Biochemist: The target is an HPt domain-containing protein from Cytophagales: MYQLISPQTIIQYFGDDDKEMLQEMVQIILDTNLNDLKHLHPHYEEKDFSSIKKKCHKAKPSMSYVGAVETRKLLEKIESDLENSRPTYEVLLEHIHIIDKELKHFLDNL

The starting nanobody, numbered sequentially along its chain: EVQLVESGGGLVQPGGSLRLSCAASGFDIDEYIMSWVRQAPGKGLEWIGRIFQQGRVKYNPSLKSLVTISRDNSKNTLYLQMNSLRAEDTATYYCATPIGFGGGDDFDYWGQGTTVTVSS

Folding the sequences together gives this model.
């Protein structure tokens, strides 16, 4: 049972006819987008909102491709008010932890 | 503002080649799945192929030997190379993002299309 991602959506976007390619694309999302989002605290402390915006923006399509609709909404909310977004980021971090586990589980069951 | 603008269409003789371009603005094309589709006069849409974020391409098997999809991330531009063109390849060609996950489709962007006419 997946709380935040959708295996059906992942297959809809990437297909199920090449499991090696599907594994590769999901692994890239884990290694790049999710990893970036886990490490925004230093940017908040430095008030480097440009980096926060860039990393949130880059992650939005990937959240759509894995079906993480609610997580994408959090990214949009952060981008809409960067200076006041720290509470929203703490919620996003909870989502990212869950998505990380769910994507790894998805990969294990291919 | 998100925009997709196709160009490079025109009249070409049978057996000829043509390269279409799709210039994107408002987003980075290497962050999205991008597609080429076409519509011949009086016909439905036909999928040509799509390019994924890391550069892998999946093609419609019936067109695989005739087309090549590529992109230039520094120009934020997607390309469709077509070879050995035939009259049946006459169509309007579109670049698009694929339809998003259900219920929300903020990512279903299409260009205006560029017309290719293959005629002697």
């Amino acid at each position: 049972m997946y709380q935040l991602i959708s295996p059906q959506t992942i297959i809809q976007y990437f297909g199920d006819d090449d499991k090696e390619m599907l594994q590769e694309m999901v692994q890239i999302i884990l290694d790049t987008n999710l990893n970036d989002l886990k490490h925004l605290h230093p940017h908040y402390e430095e008030k480097d909102f440009s980096s926060i915006k860039k990393k949130c923006h880059k992650a939005k399509p990937s959240m759509s491709y894995v079906g993480a609709v609610e997580t994408r909404k959090l990214l949009e909310k952060i981008e809409s008010d960067l200076e006041n977004s720290r509470p929203t980021y703490e919620v996003l971090l909870e989502h990212i932890h869950i998505i990380d586990k769910e994507l790894k589980h998805f990969l294990d069951n291919l | 503002e998100v925009q997709l603008v196709e160009s490079g269409g025109g009249l070409v003789q049978p057996g000829g080649s043509l390269r279409l371009s799709c210039a994107a603005s408002g987003f980075d094309i290497d962050e999205y799945i991008m597609s080429w589709v076409r519509q011949a006069p009086g016909k439905g849409l036909e999928w040509i192929g799509r390019i994924f974020q890391q550069g892998r391409v999946k093609y419609n098997p019936s067109l695989k030997s005739l087309v090549t999809i590529s992109r230039d991330n520094s120009k934020n531009t997607l390309y469709l190379q077509m070879n050995s063109l035939r009259a049946e390849d006459t169509a309007t060609y579109y670049c698009a993002t694929p339809i998003g996950f259900g219920g929300g489709d903020d990512f279903d962007y299409w260009g205006q299309g560029t017309t290719v006419t293959v005629s002697s």

Structural biologist: Every structure and outcome here is computed rather than measured.

Biochemist: The first round tries I33L, P98G and G100I. Binder Ile33, in CDR1, rests against target Tyr13, Phe14 and Tyr65. In CDR3, Pro98 touches Tyr13, while Gly100 has no lasting partner. Would you predict a stronger or weaker binder?

Structural biologist: Much weaker. No reliable bound arrangement emerges, so contacts cannot explain it. Trading rigid proline for glycine may loosen CDR3. The starting design remains our template.

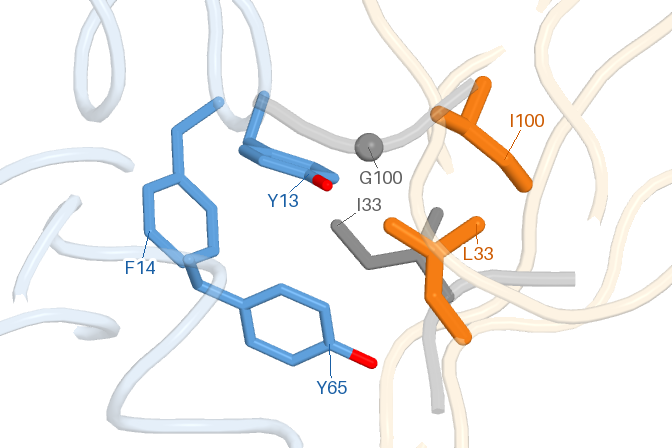
I33L and G100I near target Tyr13, Phe14 and Tyr65, with old side chains gray, new ones orange and target residues blue. Each close-up shows one of several predicted models, with close polar atoms joined by dashes; the text follows the consensus of the predictions, so the two can differ.

Biochemist: Suppose Q53F and R56F are present in CDR2. Gln53 touches target Met25 and Tyr65; Arg56 meets Met21 and forms salt bridges with Asp18 and Glu24. Is this a poorer binder?

Structural biologist: No, it is predicted to be about as good, so the template stays. Phe53 adds target Phe14 and Ile29, while Phe56 keeps only Met21. Extra hydrophobic burial may offset the lost salt bridges.

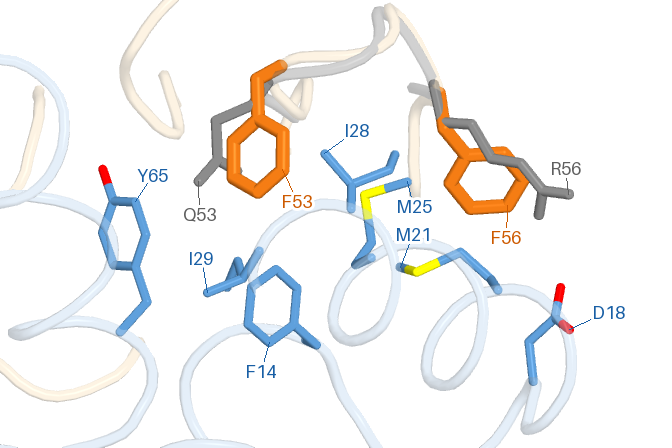
Q53F and R56F near target Phe14, Asp18, Met21 and Met25.

Biochemist: Now Q53F is paired with I33A, changing two binder residues that share target Tyr65. Estimate whether that improves, impairs or maintains binding.

Structural biologist: It likely impairs binding severely, and the binder's placement becomes uncertain. Since Phe53 was tolerated in the previous round, I suspect alanine is too short to fill the space among the target's aromatic rings.

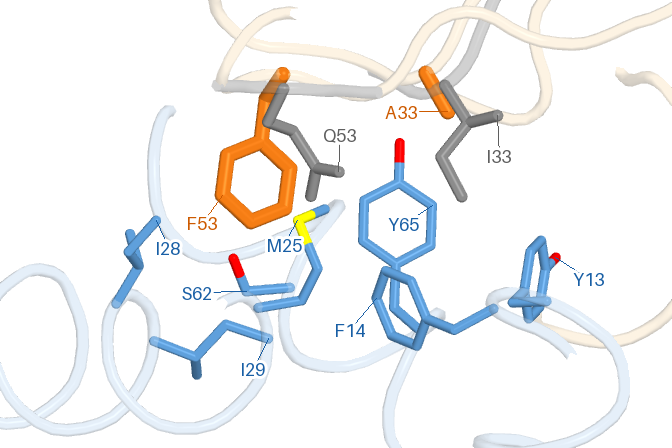
Q53F and I33A near target Tyr13, Phe14, Met25 and Tyr65.

Biochemist: I33P, G100I and F101Y alter that same isoleucine, the free glycine, and binder Phe101, which grazes target Tyr13. Do they cost us anything?

Structural biologist: Yes, predicted binding falls sharply, with no dependable complex to inspect. Ile33's backbone hydrogen-bonds to target Tyr65, and proline, lacking an amide hydrogen, might disrupt that.

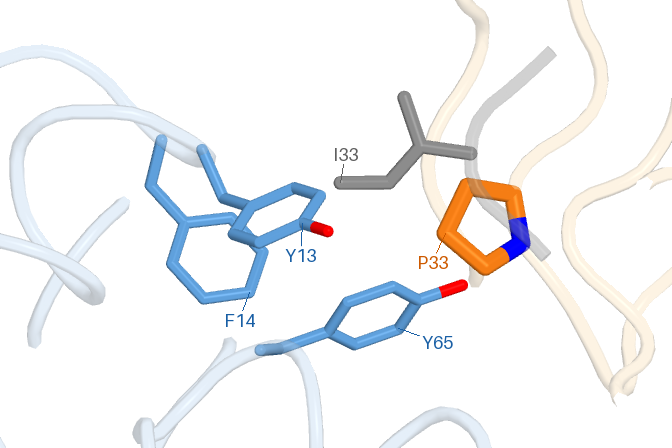
I33P near target Tyr13, Phe14 and Tyr65.

Biochemist: Next come Q53F, Q54R and G100I. Both glutamines touch target Met25, Gln54 also meets Ile28, and Gly100 is unengaged. Is it correct that this variant outperforms the template?

Structural biologist: Correct, in the prediction, and it becomes the template. Phe53 nestles among target Phe14, Met25, Ile28, Ile29 and Tyr65, a greasy pocket that plausibly prefers a ring to a polar amide. Arg54 keeps target Ile28, Ile100 meets Ser64 and makes a backbone hydrogen bond to Tyr13, and binder Arg56 gains Met25. No single mutation can take the credit.

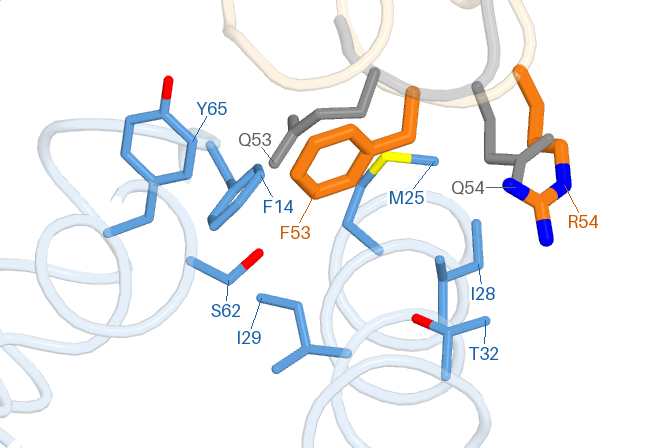
Q53F and Q54R near target Phe14, Met25, Ile28, Ile29 and Tyr65.

Biochemist: Consider E31N, R54S and K58G. Binder Glu31 lies against target Lys58, and Arg54 against Ile28. The binder's own Lys58 pairs with target Asp17, hydrogen-bonds to Phe14's backbone and touches Met21. Stronger or weaker than the template?

Structural biologist: Far weaker, as modelled. Asn31 only skims the target, Ser54 meets Met25, and Gly58 holds nothing. Binder Ile99 and Ile100 also lose their backbone bonds to Tyr13. Removing the lysine's polar anchors probably contributes.

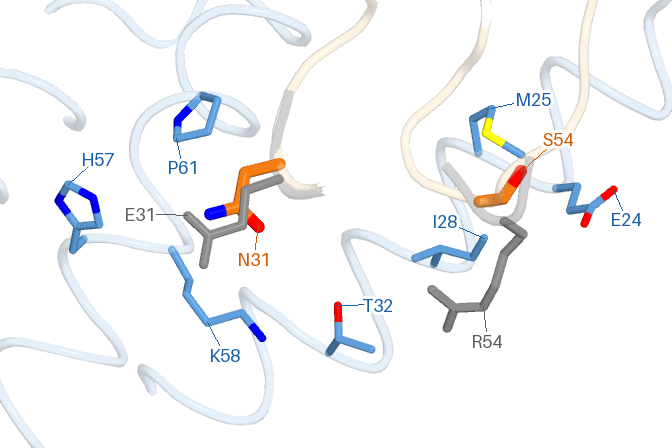
E31N and R54S near target Met25, Ile28, Lys58 and Pro61.

Biochemist: Y32S, K58H and G104A change binder Tyr32, which leans on target Pro61, that same lysine, and the unengaged Gly104. Would you call the result stronger or weaker?

Structural biologist: Much weaker, by prediction. The binder shifts, with Ser32 merely brushing target Pro61 and Tyr65, and His58 brushing Asp17 and Met21. Hydrogen bonds to target Tyr13 disappear too. Histidine, shorter and mostly neutral, probably cannot replace lysine's salt bridge.

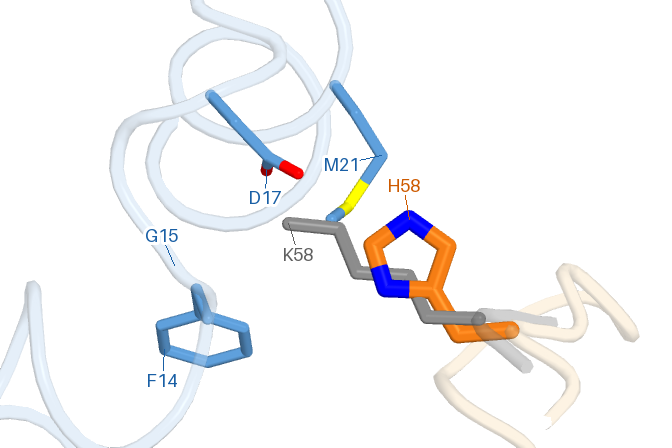
K58H near target Phe14, Gly15, Asp17 and Met21.

Biochemist: Suppose we have R50Y and F53Y. Binder Arg50 hydrogen-bonds to target Tyr13's backbone, and Phe53 fills the hydrophobic pocket. Does the binder become poorer?

Structural biologist: Yes, it is expected to be far poorer. Tyr50 has no stable contact. Tyr53 hydrogen-bonds to target Ser62 but leaves Phe14, Ile29 and Tyr65. The hydroxyl's need for a partner may pull the ring out of place.

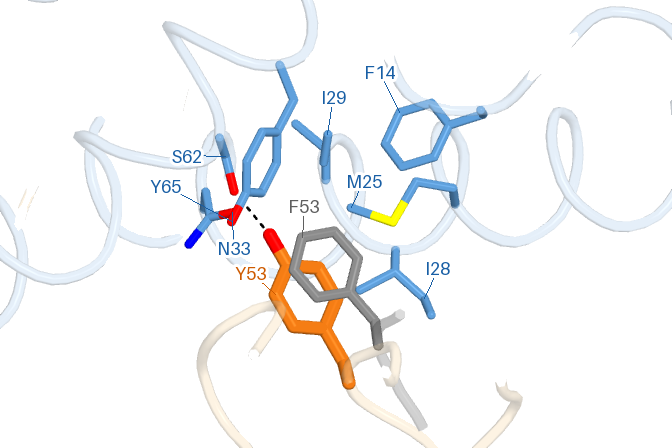
F53Y near target Met25, Ile28, Ser62 and Tyr65.

Biochemist: In CDR3, I100E replaces the residue contacting target Tyr13 and Ser64, and G103L replaces an unengaged glycine. Do you estimate that they improve, impair or maintain binding?

Structural biologist: They likely maintain it, and neither is kept. Glu100 just grazes Tyr13, while Leu103 reaches target Ser64 and Val69, so new packing may compensate for what is lost.

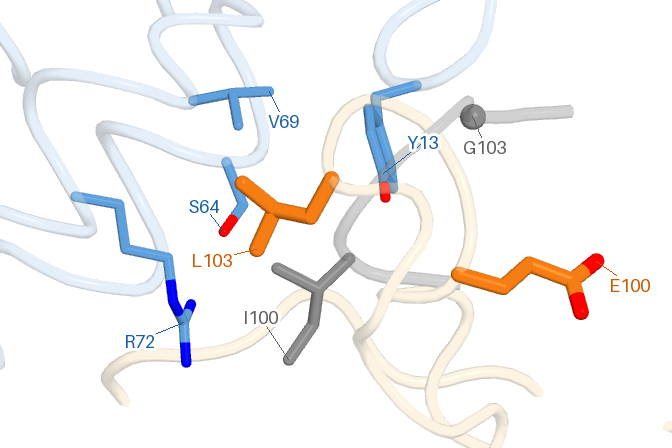
I100E and G103L near target Tyr13, Ser64 and Val69, with the old binder laid onto the new pose.

Biochemist: I33A, P98A and I100G trim three binder residues that all contact target Tyr13. Is there a cost?

Structural biologist: Yes, a large loss of predicted binding. Ala33 retains only target Tyr65, Ala98 disengages, and Gly100 skims Arg72. New hydrogen bonds to target His57 and Arg72 apparently cannot make up for the thinner packing around the aromatic rings.

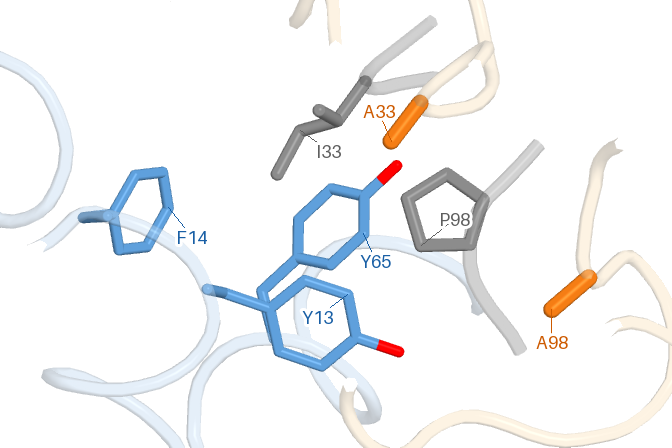
I33A and P98A near target Tyr13, Phe14 and Tyr65.

Biochemist: Now I33A and I100G, at those Tyr13 contacts, come with F53Q in the pocket. Is it correct to say this outperforms the template?

Structural biologist: Incorrect; it is predicted to underperform badly, with no trustworthy placement. Stripping hydrophobic side chains from all three loops may leave too little to seat the binder.

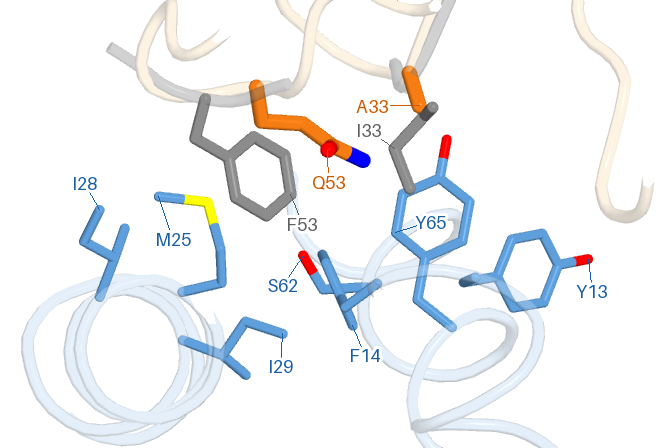
F53Q and I33A near target Phe14, Met25 and Tyr65, with the variant laid onto the earlier design's pose.

Biochemist: Take E31Y, R50K and R54M, where the old residues contact target Lys58, Tyr13's backbone and Ile28, respectively. Is this variant stronger or weaker?

Structural biologist: Neither; it is modelled on par, and the template stands. Tyr31 still lies against target Lys58, while Lys50 and Met54 make only glancing contacts. These positions seem to have some latitude.

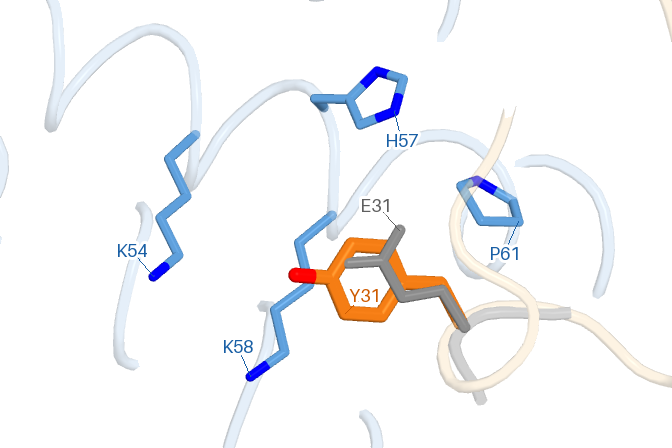
E31Y near target Lys54, His57, Lys58 and Pro61.

Biochemist: This round has I33A, F52Y and R56P. Ile33 sits in the aromatic cluster, Phe52 covers target Phe14, Met21 and Met25, and Arg56 touches both methionines and pairs with Glu24. Would you expect a stronger or weaker binder?

Structural biologist: Much weaker. Ala33 and Tyr52 gain hydrogen bonds to target Tyr13, but Ala33 no longer packs against Phe14 or Tyr65. Pro56 keeps the methionines without the salt bridge. Lost packing and charge pairing probably outweigh the new bonds.

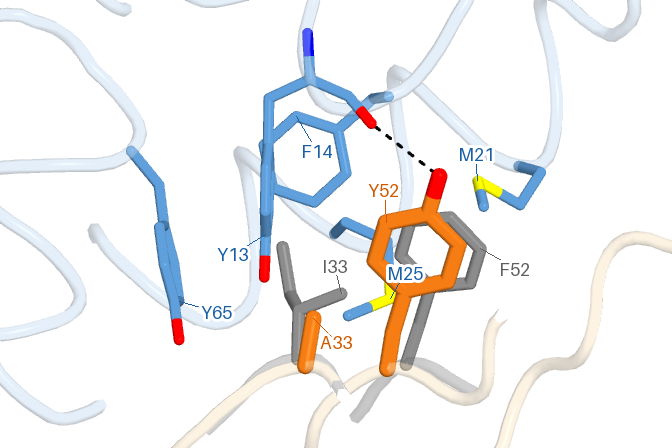
F52Y and I33A near target Tyr13, Phe14, Met21 and Tyr65.

Biochemist: Suppose F52S, R56K and I100L are present, changing two residues over those methionines and the one beside target Ser64. Is binding poorer?

Structural biologist: Yes, far poorer in the prediction, and no contacts can be assigned with confidence. Serine is the most drastic change and may leave the target's hydrophobic surface uncovered.

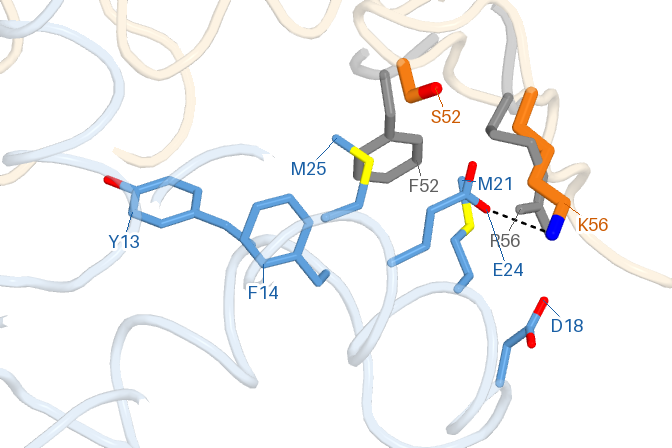
R56K and F52S near target Phe14, Met21, Glu24 and Met25.

Biochemist: F53Q, R54G and I100S replace the pocket ring, its neighbour on target Ile28, and the residue on Ser64. Is binding improved, impaired or maintained?

Structural biologist: Likely impaired, though less drastically. Gln53 touches only target Tyr65, Gly54 hardly reaches Ile28, and Ser100 keeps the backbone bond to Tyr13 but loses Ser64. An underfilled pocket is a plausible cause.

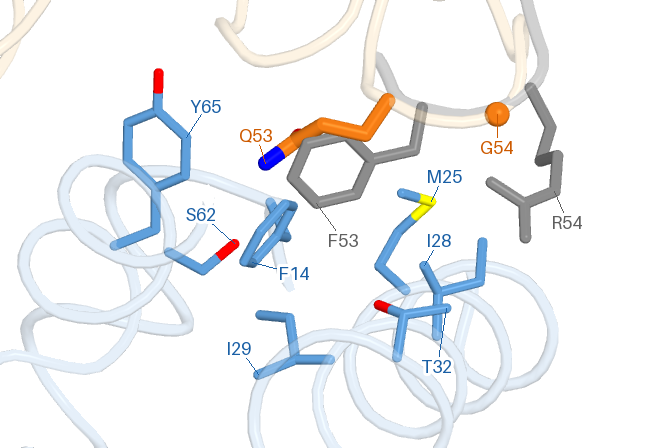
F53Q and R54G near target Met25, Ile28, Ile29 and Tyr65.

Biochemist: Next are I33L and V57T. Ile33 contacts target Tyr13, Phe14 and Tyr65, whereas binder Val57, in CDR2, has no regular partner. Do they cost us anything?

Structural biologist: No, predicted binding improves, and both enter the template. Leu33 keeps the same partners and backbone bond, and Thr57 stays unengaged, so the contacts don't explain the gain. Leucine may fit more snugly, or threonine may help the loop. It also suggests that leucine alone does not explain the first round's loss.

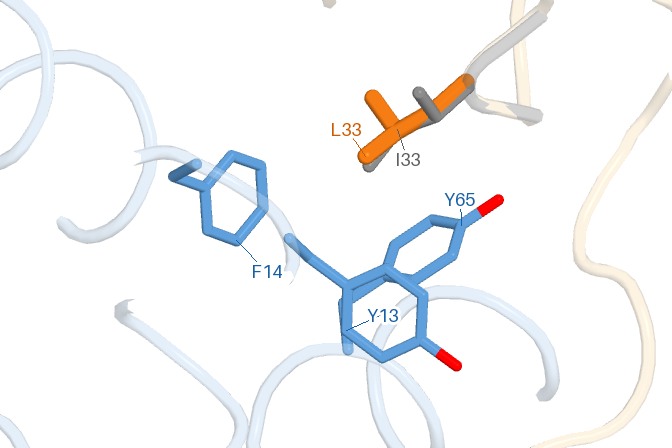
I33L near target Tyr13, Phe14 and Tyr65.

Biochemist: L33I and F53Q revert the aromatic cluster and pocket positions, and F101L replaces a binder ring now resting on target Val69. Is it correct that this outperforms the template?

Structural biologist: Incorrect; computed binding is far weaker. Ile33 keeps its partners, but Gln53 holds only target Tyr65, and Leu101 leaves Val69 and grazes Tyr13. The emptied pocket is again a likely contributor.

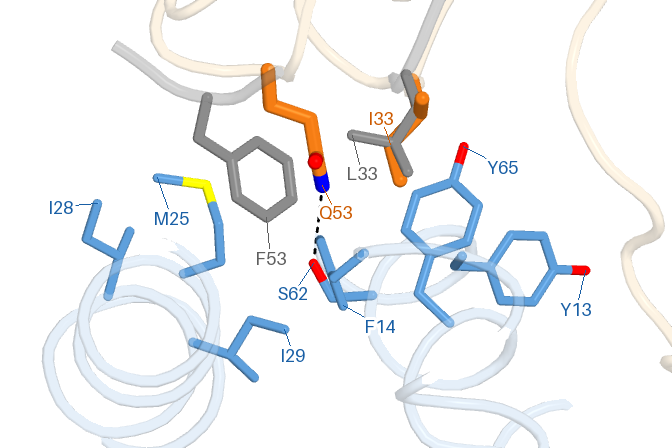
L33I and F53Q near target Tyr13, Phe14, Met25 and Tyr65.

Biochemist: What about L33M, R56M and F101K, at residues contacting the target's aromatic cluster, Glu24 and Val69, respectively? Stronger or weaker?

Structural biologist: Much weaker as modelled, and the binder shifts. Met33 keeps the aromatic contacts, Met56 touches Glu24 but cannot pair with its charge, and Lys101 only brushes target Arg72. Losing both the salt bridge and the Val69 packing may be responsible.

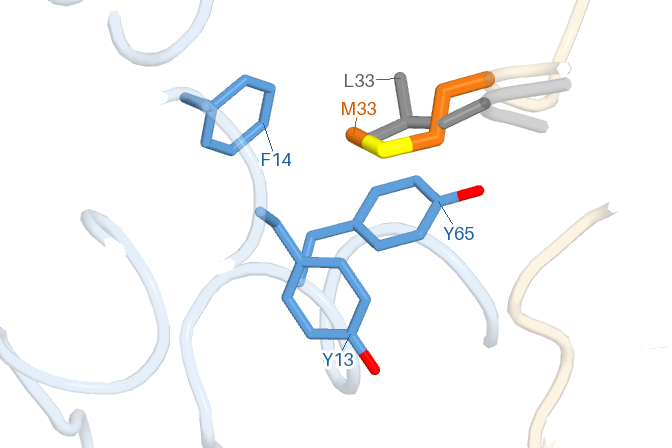
L33M near target Tyr13, Phe14 and Tyr65.

Biochemist: L33I and R56A change the leucine among the aromatics and the arginine spanning target Met21, Glu24 and Met25. Would you call the result stronger or weaker?

Structural biologist: Far weaker, by prediction. Ile33 retains its contacts, while Ala56 loses Glu24 and scarcely reaches the methionines. Arginine's length and charge probably both matter, though reverting position 33 may add to the loss.

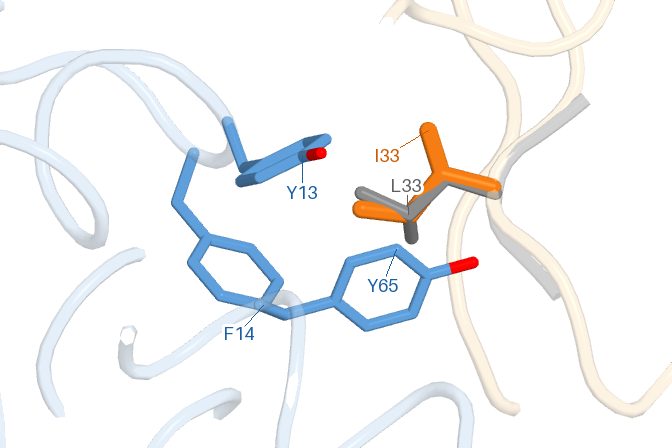
L33I near target Tyr13, Phe14 and Tyr65.

Biochemist: Which design is best overall?

Structural biologist: The one carrying I33L, Q53F, Q54R, V57T and G100I. It is predicted to bind far better than the start, with a confidently modelled interface: EVQLVESGGGLVQPGGSLRLSCAASGFDIDEYLMSWVRQAPGKGLEWIGRIFFRGRTKYNPSLKSLVTISRDNSKNTLYLQMNSLRAEDTATYYCATPIIFGGGDDFDYWGQGTTVTVSS

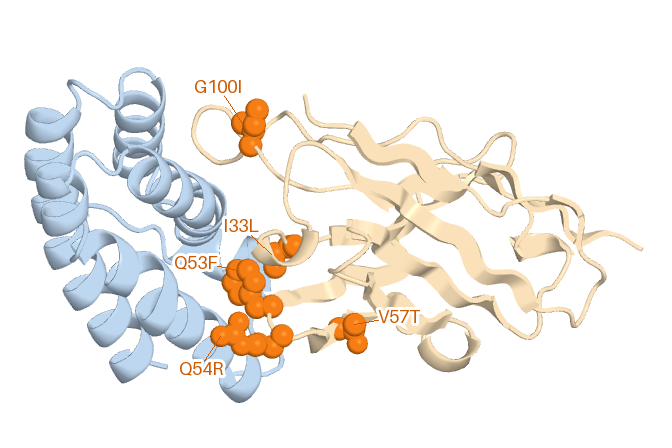
The whole final complex, with the target pale blue, the binder pale orange and side chains that differ from the start as orange spheres.

Biochemist: So what does this target want from a binder?

Structural biologist: The predictions favor a hydrophobic centre with charged anchors at its edge, although the mutations come in groups, so individual roles are inferred. At the centre, binder Leu33 sits against target Tyr13, Phe14 and Tyr65. Binder Phe52 covers Phe14 and the methionines, and Phe53 fills the pocket reaching to target Ile28 and Ile29.

At the edge, the long, positive side chains of binder Arg56 and Lys58 pair with target Glu24 and Asp17. Binder Tyr32, Pro98 and Phe101 add packing against target Pro61, Tyr13 and Val69, respectively. Binder positions 31, 54 and 100 accept some variety, as position 50 accepts lysine.

The predictions disfavor designs with alanine or proline at binder position 33, polar or hydroxyl-bearing replacements at 52 or 53, or glycine or alanine at 98. They also disfavor giving up either salt bridge without gaining packing elsewhere.